The target is a nuclear transport factor 2 family protein from Lactobacillaceae, or possibly one domain of it. The site is a stretch of its strands, bordered by loops and helical surface, where hydrophobic side chains lie among polar and charged ones.

The target has this sequence: MISQAQQHQKIQTYFQMWLNRDWSRLADLFTSNCVYEECYGPVYRNFAEIQQWINHQKQKQVVTAWPIHEFIDAGPTVIVTWTFAAREQTSYLFDGVSIIHFAADGRFDQVREFEAKHERRYPYENAETKKY

We begin with this 94-residue minibinder: GDEEEDKKYSGAMVQLLTYKGKLILIFVLIEKLDDPDKRRSKYEANRVEVDITGKKLTKKLVEKLFKKYAKKYSKGARKYRDKSYDTQLKLLLQ

Structure prediction before any mutation:
Amino acid sequence: MISQAQQHQKIQTYFQMWLNRDWSRLADLFTSNCVYEECYGPVYRNFAEIQQWINHQKQKQVVTAWPIHEFIDAGPTVIVTWTFAAREQTSYLFDGVSIIHFAADGRFDQVREFEAKHERRYPYENAETKKY
Amino acid sequence: GDEEEDKKYSGAMVQLLTYKGKLILIFVLIEKLDDPDKRRSKYEANRVEVDITGKKLTKKLVEKLFKKYAKKYSKGARKYRDKSYDTQLKLLLQ
């Protein structure tokens, strides 16, 4: 098993491929049978499907930012929190979480993404202090 | 004084990109748009890339470059920075 620092670096390298639009080393990161569950709903069942997805996705989407906020380590699993910003016809942005499992050889064998709202609302920030 | 457009959410994000031997600082400056979809917030997102190859990555450098490029955007973007900006800045400088 690769080190925690190496796990983080592989995740950062993957995210940066979307920023620089260079996926030429994508195969270095994913096992042949990696399952990738997109937060949009689609599931890619192996590396060939992941490659097909990226080849299609790059034609319609430009990722403008994908900053990582936090890594949470759990042995062969790393939880990554982030914000994702992209442009298609319009710009959009959301927060998310990836749960990434590492195979023994240090490549991803499972990726699961979850979407969350970026904007936080504070429903009690204007609450009055006294009521009768 | 009290301008209604200044009340809209706006924010900033910062990332570091290493690519083909270059070190690139990326600022993304965002302003919320109306979102009829209601499932996701819509934003105007302006990405600015600054090549800092060969320069020492320091807090002073990043803040200087942020201030320089934030003048191109609304007062909201210059005034409000996302918590993620501060968190990202800490991570970049570790």

The structures and the direction of every change in binding come from computation, and none has been checked by experiment.

At the outset, the binder's first strand lies against target Gln16, Leu19, Trp66 and Pro67. Binder Arg40 pairs with target Glu115, binder Tyr43 rests on target Leu93, and the binder's third helix meets target His69. Each candidate makes one or two swaps in the binder and is compared with the current lead, the best design so far.

We start with Leu17Ala/Arg47Leu, which is predicted to destabilize the complex. Leu17 had rested against target Gln16, while Arg47, on the third strand, had hydrogen-bonded to the backbone of target Val63 and Thr64. Alanine offers less surface and leucine's side chain cannot form those bonds. The variant cannot be placed reliably, so either loss could be responsible, and the starting design stays.

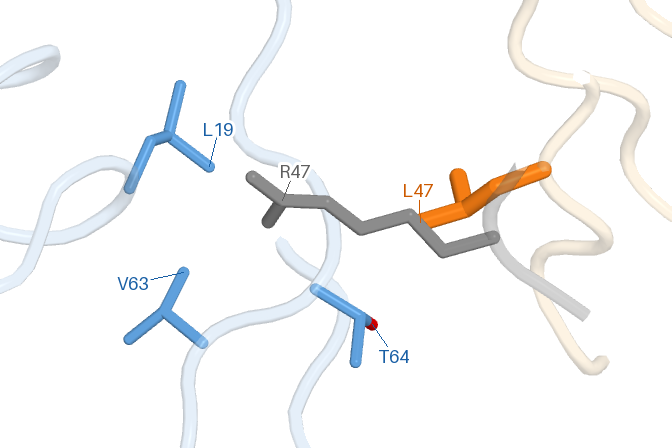
Arg47Leu near target Leu19, Val63 and Thr64, with the old side chain gray, the new one orange and target residues blue. Throughout, dashed lines are the polar contacts of just the one model drawn; the text counts only contacts that most of the models share.

With Leu16Met/Asp82Asn, predicted binding is essentially unchanged. Position 16 bonds to target Gln16 through its backbone, which methionine does as well as leucine. Asn82 gives up the aspartate's hydrogen bond to target His118, suggesting that this bond is dispensable. Neither swap is kept.

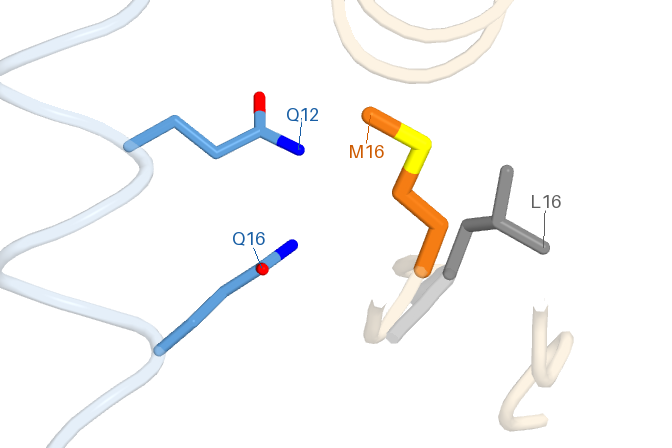
Leu16Met beside target Gln12 and Gln16.

Next comes Leu33Gln/Lys38Ala, and the predicted effect is positive. Both positions lie in a binder loop, and position 33 has no lasting hold on the target before or after. Lys38 had only grazed target Lys117, whereas Ala38 hydrogen-bonds to it through the backbone. Removing a positive charge may let the loop approach that lysine, though we cannot separate the two swaps. This becomes the current lead.

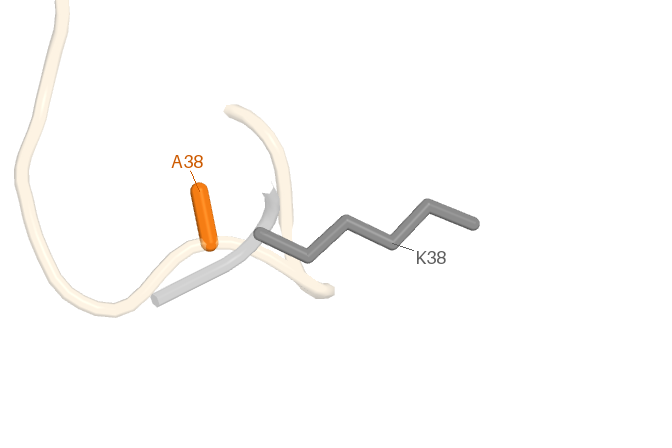
Lys38Ala, with no target residue near enough to draw.

Gln15Lys/Arg47Trp is predicted to diminish binding sharply. Gln15 had nestled among target Leu19, Ala65 and Pro67 while hydrogen-bonding to the backbone of Trp66, and Arg47 had bonded to the backbone of target Thr64. A charge in that largely nonpolar niche, or a bulky ring at 47, could upset the fit, but no dependable binding arrangement emerges to tell us which.

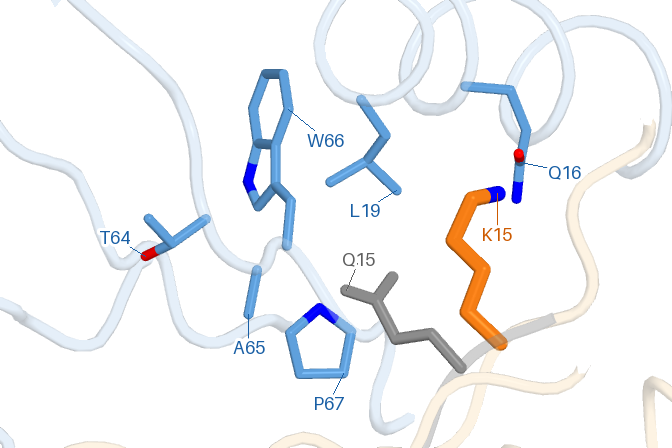
Gln15Lys laid onto the earlier pose, among target Leu19, Ala65, Trp66 and Pro67.

For Gln15Arg/Ser84Glu, the predicted effect is strongly negative, again without a trustworthy placement. Ser84, on the third helix, had sat against target Pro67 and His69. Both positions receive longer, charged side chains. Lysine and arginine at 15 have now each accompanied a large loss, which hints that the niche prefers a neutral amide, although neither was tried alone.

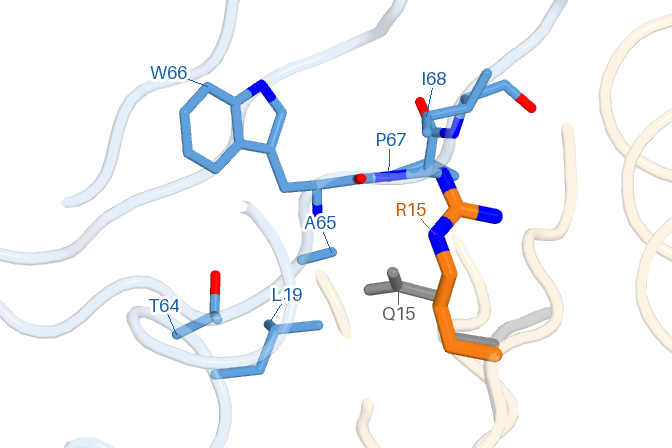
Gln15Arg laid onto the earlier pose, near target Leu19, Trp66, Pro67 and Ile68.

The single swap Lys83Glu is predicted to stabilize the complex. This loop lysine had brushed target His69 and Glu70, and the glutamate has no persistent partner in this model. Elsewhere, binder Tyr43 gains a backbone hydrogen bond with target Ser91, while the first strand trades some contacts for others. The local contacts do not explain the gain, but Glu83 joins the current lead.

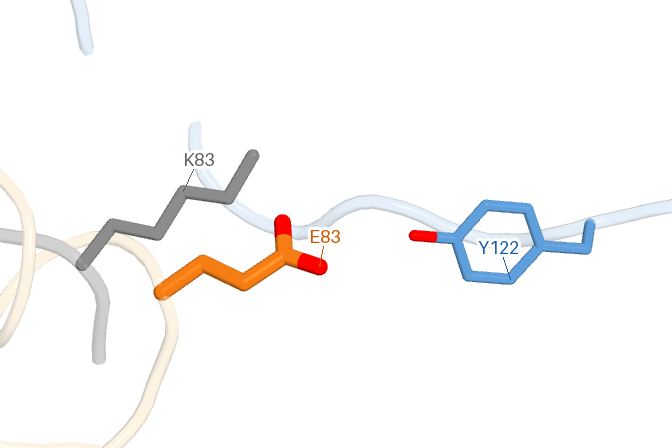
Lys83Glu near target Tyr122, with the old binder laid onto the new pose.

Ser74Thr/Arg81Met is predicted to diminish binding. Neither loop position engages the target consistently, before or after. Yet binder Gln88 loses its hydrogen bond and its packing with target His69, so the swaps may act indirectly on how the neighboring helix sits. We leave both behind.

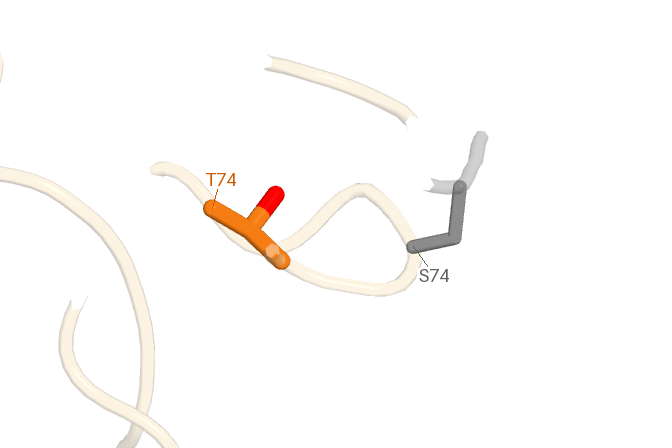
Ser74Thr, with the old binder laid onto the new pose and no target residue close enough to show.

Arg40Ala/Thr87Ser has a negative predicted effect. Arg40 had laid its long side chain against target Tyr40 and Phe94 and formed a salt bridge with Glu115. Alanine only skims Leu93 and Phe94 on the target, although binder Arg39 takes over the bridge. Since Ser87 still touches target His69 as threonine did, the lost arginine packing is the likelier cause.

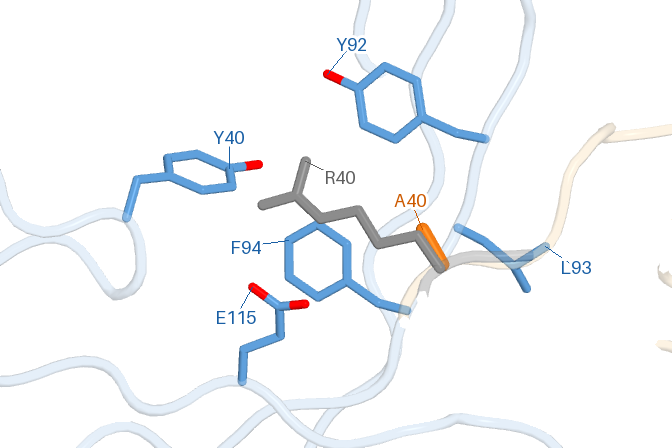
Arg40Ala among target Tyr40, Tyr92, Leu93, Phe94 and Glu115.

On its own, Ile30Thr is predicted to destabilize the complex. Both side chains reach from the second strand to target Leu93, but threonine is smaller and presents a hydroxyl, probably a poorer match for a leucine. Binder Thr18 and Tyr43 also lose backbone hydrogen bonds to target Gln16 and Ser91, respectively. Isoleucine stays.

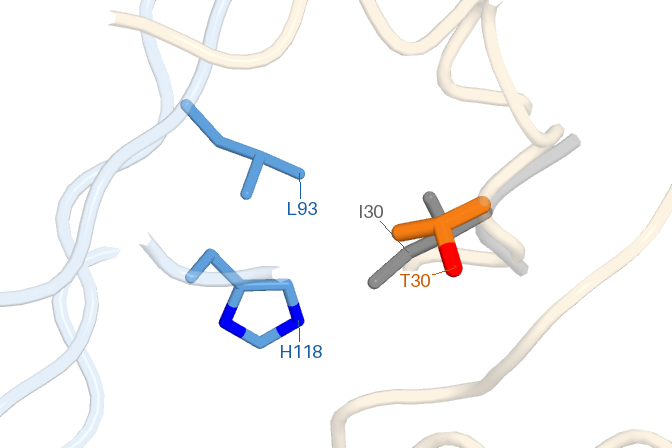
Ile30Thr next to target Leu93 and His118.

Now take Thr18Val/Leu65Tyr, which is predicted to boost binding greatly. Val18, on the first strand, loses the backbone bond that threonine made to target Gln16, and binder position 65, on the second helix, stays clear of the interface. The gains appear elsewhere: binder Gln15, Ile26 and Ile30 pick up target Ala65, Thr64 and His118, respectively. Perhaps the swaps adjust the binder's own packing and reseat its sheet, but the contacts cannot assign credit. Both enter the current lead.

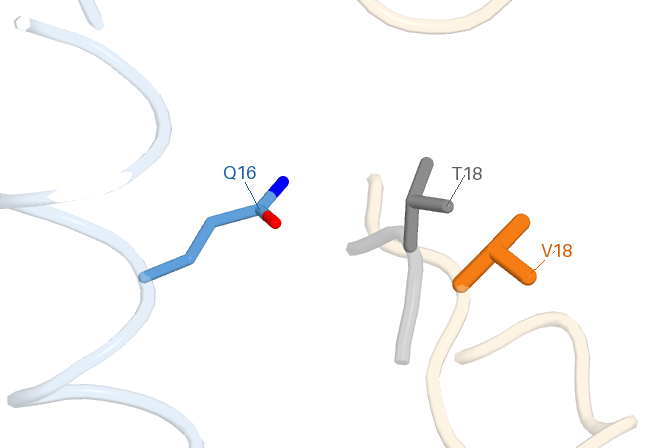
Thr18Val beside target Gln16.

Leu17Asn/Glu83Arg has a roughly neutral predicted effect. Asn17 turns a glancing contact into hydrogen bonds with target Gln16 and Asn20. Glu83, which in the current lead hydrogen-bonds to target His69, gives way to an arginine that pairs with target Glu70. These changes may offset each other or simply matter little, and the current lead stands.

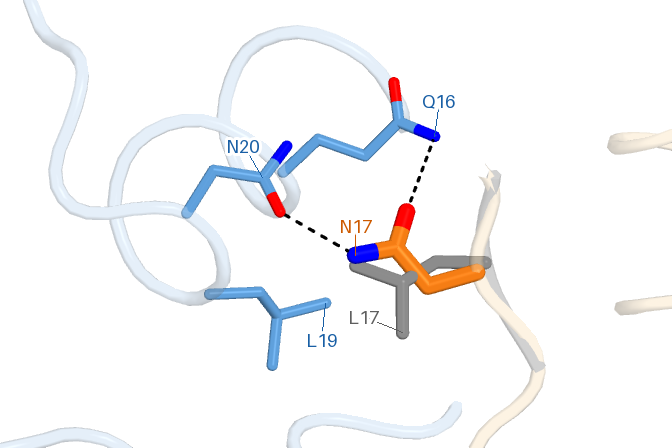
Leu17Asn near target Gln16, Leu19 and Asn20.

Arg40Asn/Ser41Tyr is predicted to destabilize the complex severely. Asn40 hydrogen-bonds to target Thr90, abandoning the Glu115 salt bridge and the rings of Tyr40, Tyr92 and Phe94. Ser41, on the third strand, had paired backbone to backbone with target Leu93, whereas Tyr41 pairs with target Ser91. That suggests the strand pairing has slipped, on top of the loss of the arginine.

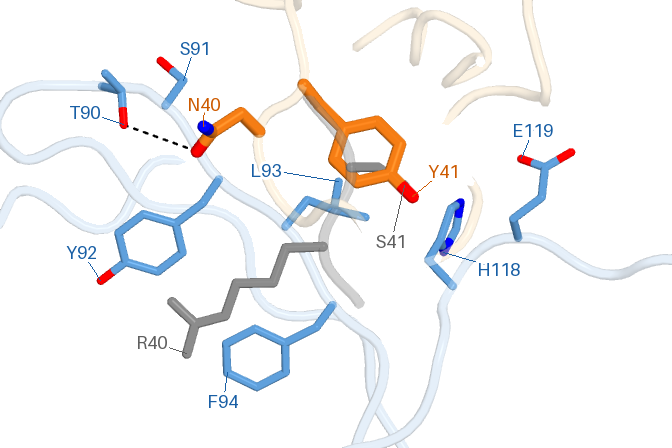
Arg40Asn/Ser41Tyr along target Thr90, Ser91, Tyr92, Leu93 and Phe94.

With Ser10Asp/Arg39Leu, the predicted effect is steeply negative. Ser10 had been at the fringe of target Glu119, and aspartate loses even that contact. Leu39 skirts target residues Phe94 and Glu115 through His118, much as arginine did. Binder Gln33, which in the current lead bonds to target Lys117 and Glu119, lets go of both. Making the binder more negative near two target glutamates could be costly, though the direct contacts say little about so large a drop.

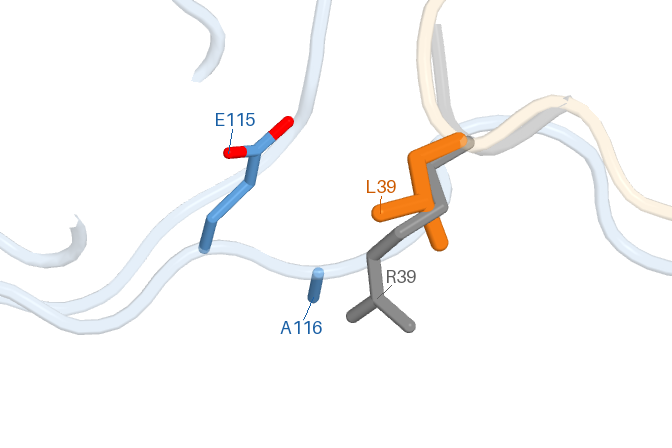
Arg39Leu beside target Glu115 and Ala116.

Met13Phe/Ser84Asp is predicted to diminish binding substantially. Phe13 keeps methionine's contacts with target Pro67 and Thr83 and adds Ala65, but Asp84 leaves target His69. The whole binder shifts, and its Ile26 and Ile30 come away from target Thr64 and His118. Either a rigid ring replacing a flexible chain or a new charge at 84 might force that move.

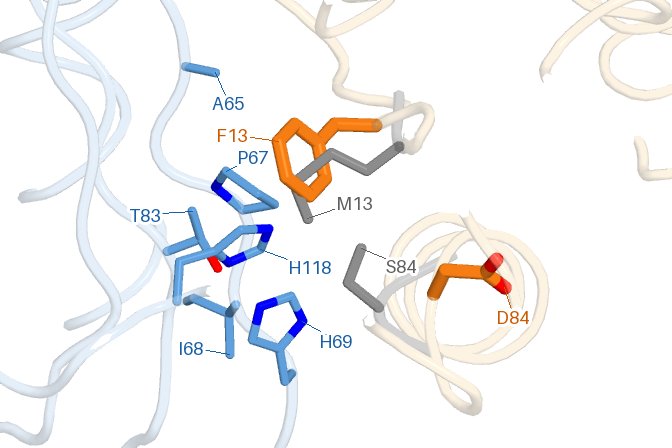
Met13Phe/Ser84Asp with target Ala65, Pro67, His69 and Thr83.

For Tyr19Lys/Leu91Ala, we see a large negative predicted effect. Tyr19 had leaned on target Asn20 and hydrogen-bonded to Asp22, and lysine, despite its complementary charge, makes no bridge to that aspartate. Leu91, on the third helix, had fitted against target His8, Gln12 and Phe71, while alanine merely brushes Ile68 and His69. Two well-seated side chains go at once, and both may contribute.

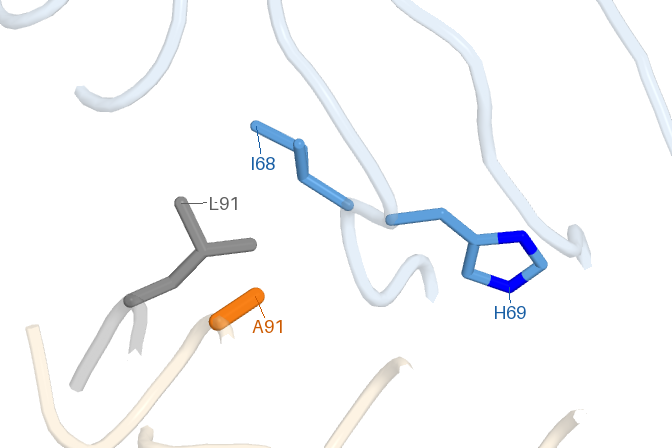
Leu91Ala near target Ile68 and His69, with the old binder laid onto the new pose.

Lys32Tyr/Arg40Lys is predicted to destabilize the complex. Tyr32 settles against target His118 and Glu119, more contact than the loop lysine had. Lys40 keeps the target's three aromatic rings but loses the Glu115 salt bridge, and the binder moves. Positive charge alone may not be enough here, since arginine has a longer reach and more hydrogen-bond donors, though Tyr32 could share the blame.

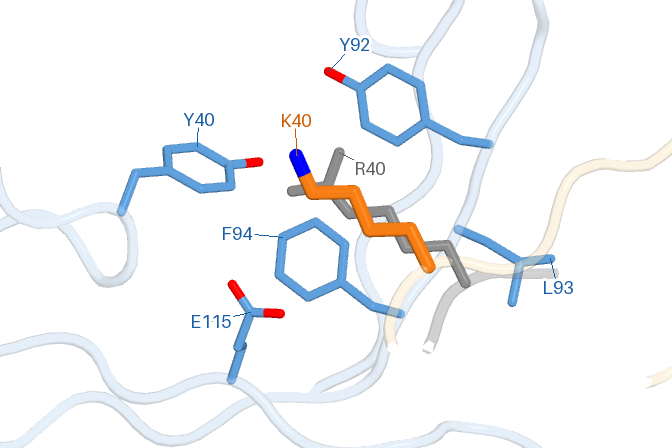
Arg40Lys among target Tyr40, Tyr92, Phe94 and Glu115.

Ser84Arg, made alone, is predicted to diminish binding markedly. Arginine keeps the contact with target His69 and adds a salt bridge to Asp95 and hydrogen bonds to His118. However, it also comes close to the like-charged target Arg120, and binder Ile26, Gln33 and Thr87 each lose a contact. Taken with the glutamate and aspartate candidates, this suggests that the position suits a small, uncharged residue, whatever new bonds a larger one can make.

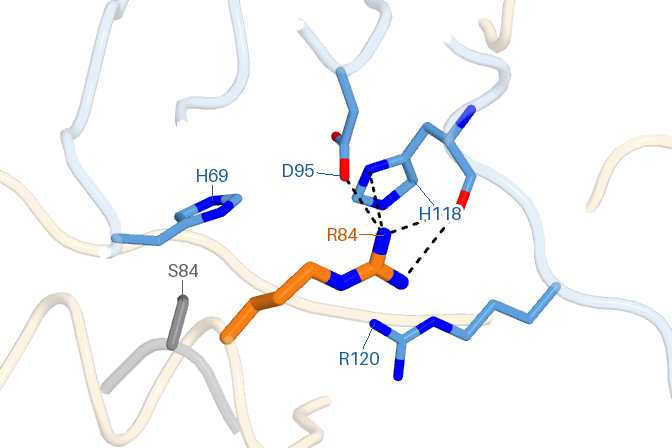
Ser84Arg among target His69, Asp95, His118 and Arg120, with the old binder laid onto the new pose.

Val14Thr/Ala38Asn leaves predicted binding about where it was. Position 14 remains at the edge of target Pro67, and Asn38 keeps the backbone hydrogen bond to target Lys117. That fits the idea that position 38 works through its main chain and accepts more than one neutral side chain. The swaps are not adopted.

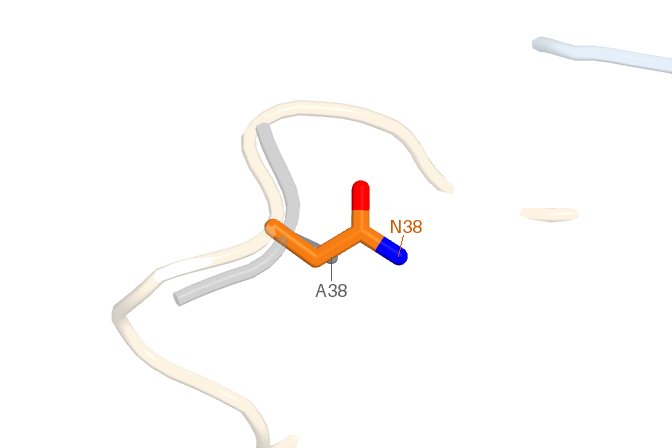
Ala38Asn, with no target residue within drawing range.

Tyr43His/Glu83Arg is predicted to destabilize the complex considerably. Tyr43 had spread across target Thr64, Ala85, Ala86, Ser91, Tyr92 and Leu93, hydrogen-bonding to Thr64 and the Ala86 backbone. The smaller histidine keeps much of this, but loses the Thr64 bond and the packing with Ala86 and Tyr92. Arg83 again trades target His69 for Glu70. Since that swap appeared earlier in a neutral pair, the missing tyrosine is the more probable cause.

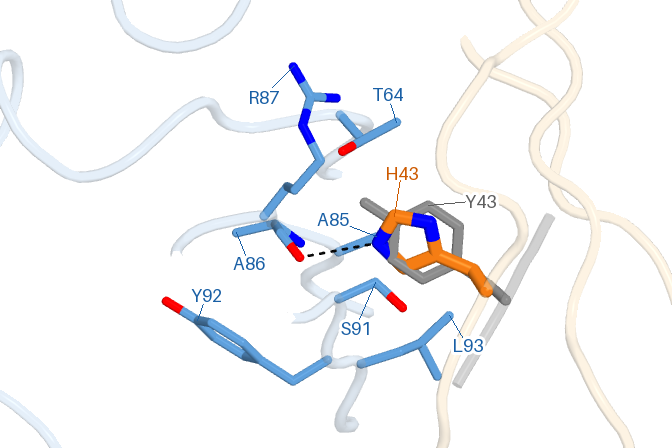
Tyr43His among target Thr64, Ala85, Ala86, Tyr92 and Leu93.

The best design overall is therefore the one reached with Thr18Val/Leu65Tyr, which also carries Leu33Gln, Lys38Ala and Lys83Glu. It is predicted to bind far better than the start, and its interface is modelled with confidence.

Here is its sequence: GDEEEDKKYSGAMVQLLVYKGKLILIFVLIEKQDDPDARRSKYEANRVEVDITGKKLTKKLVEKYFKKYAKKYSKGARKYRDESYDTQLKLLLQ

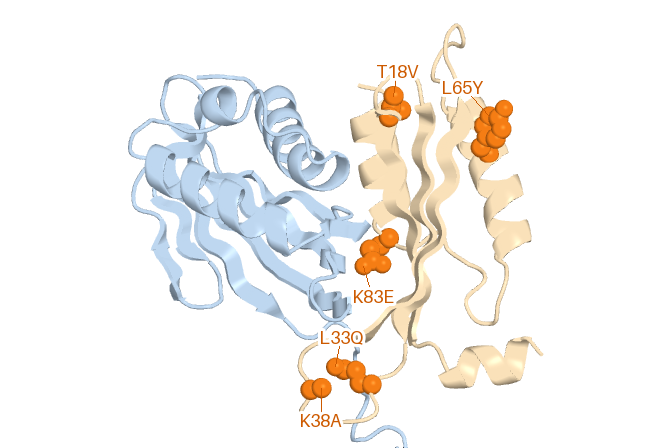
The final complex, with the target pale blue, the binder pale orange and the side chains that differ from the start as orange spheres.

So what does this target want? The predictions favor a binder that covers the surface around target Leu93, with a hydrophobic isoleucine at binder position 30, a serine at 41 pairing through its backbone, and a tyrosine at 43 that both packs and hydrogen-bonds. Beside these, they favor arginine at 40, which lies against the target's aromatic rings and reaches Glu115.

Along the first strand, they favor flexible Met13 against target Pro67, neutral Gln15 at the backbone of target Trp66, and Tyr19 bonded to target Asp22. On the third helix, a small Ser84 suits target His69 and a hydrophobic Leu91 suits target Phe71. A neutral residue at 38 goes with a backbone bond to target Lys117. Glu83 and the Val18/Tyr65 pair are worth keeping, though their predicted benefit may be indirect.

The predictions argue against charge at binder positions 15 and 84, a polar residue at 30, smaller side chains at 40, 43 and 91, replacing Arg47, and added negative charge near target Glu115 and Glu119. Most of that evidence comes from paired swaps, so it is firmest for Ile30 and Ser84, each changed alone. Throughout, the models favor keeping the whole binder well seated over gaining extra contacts at any one position.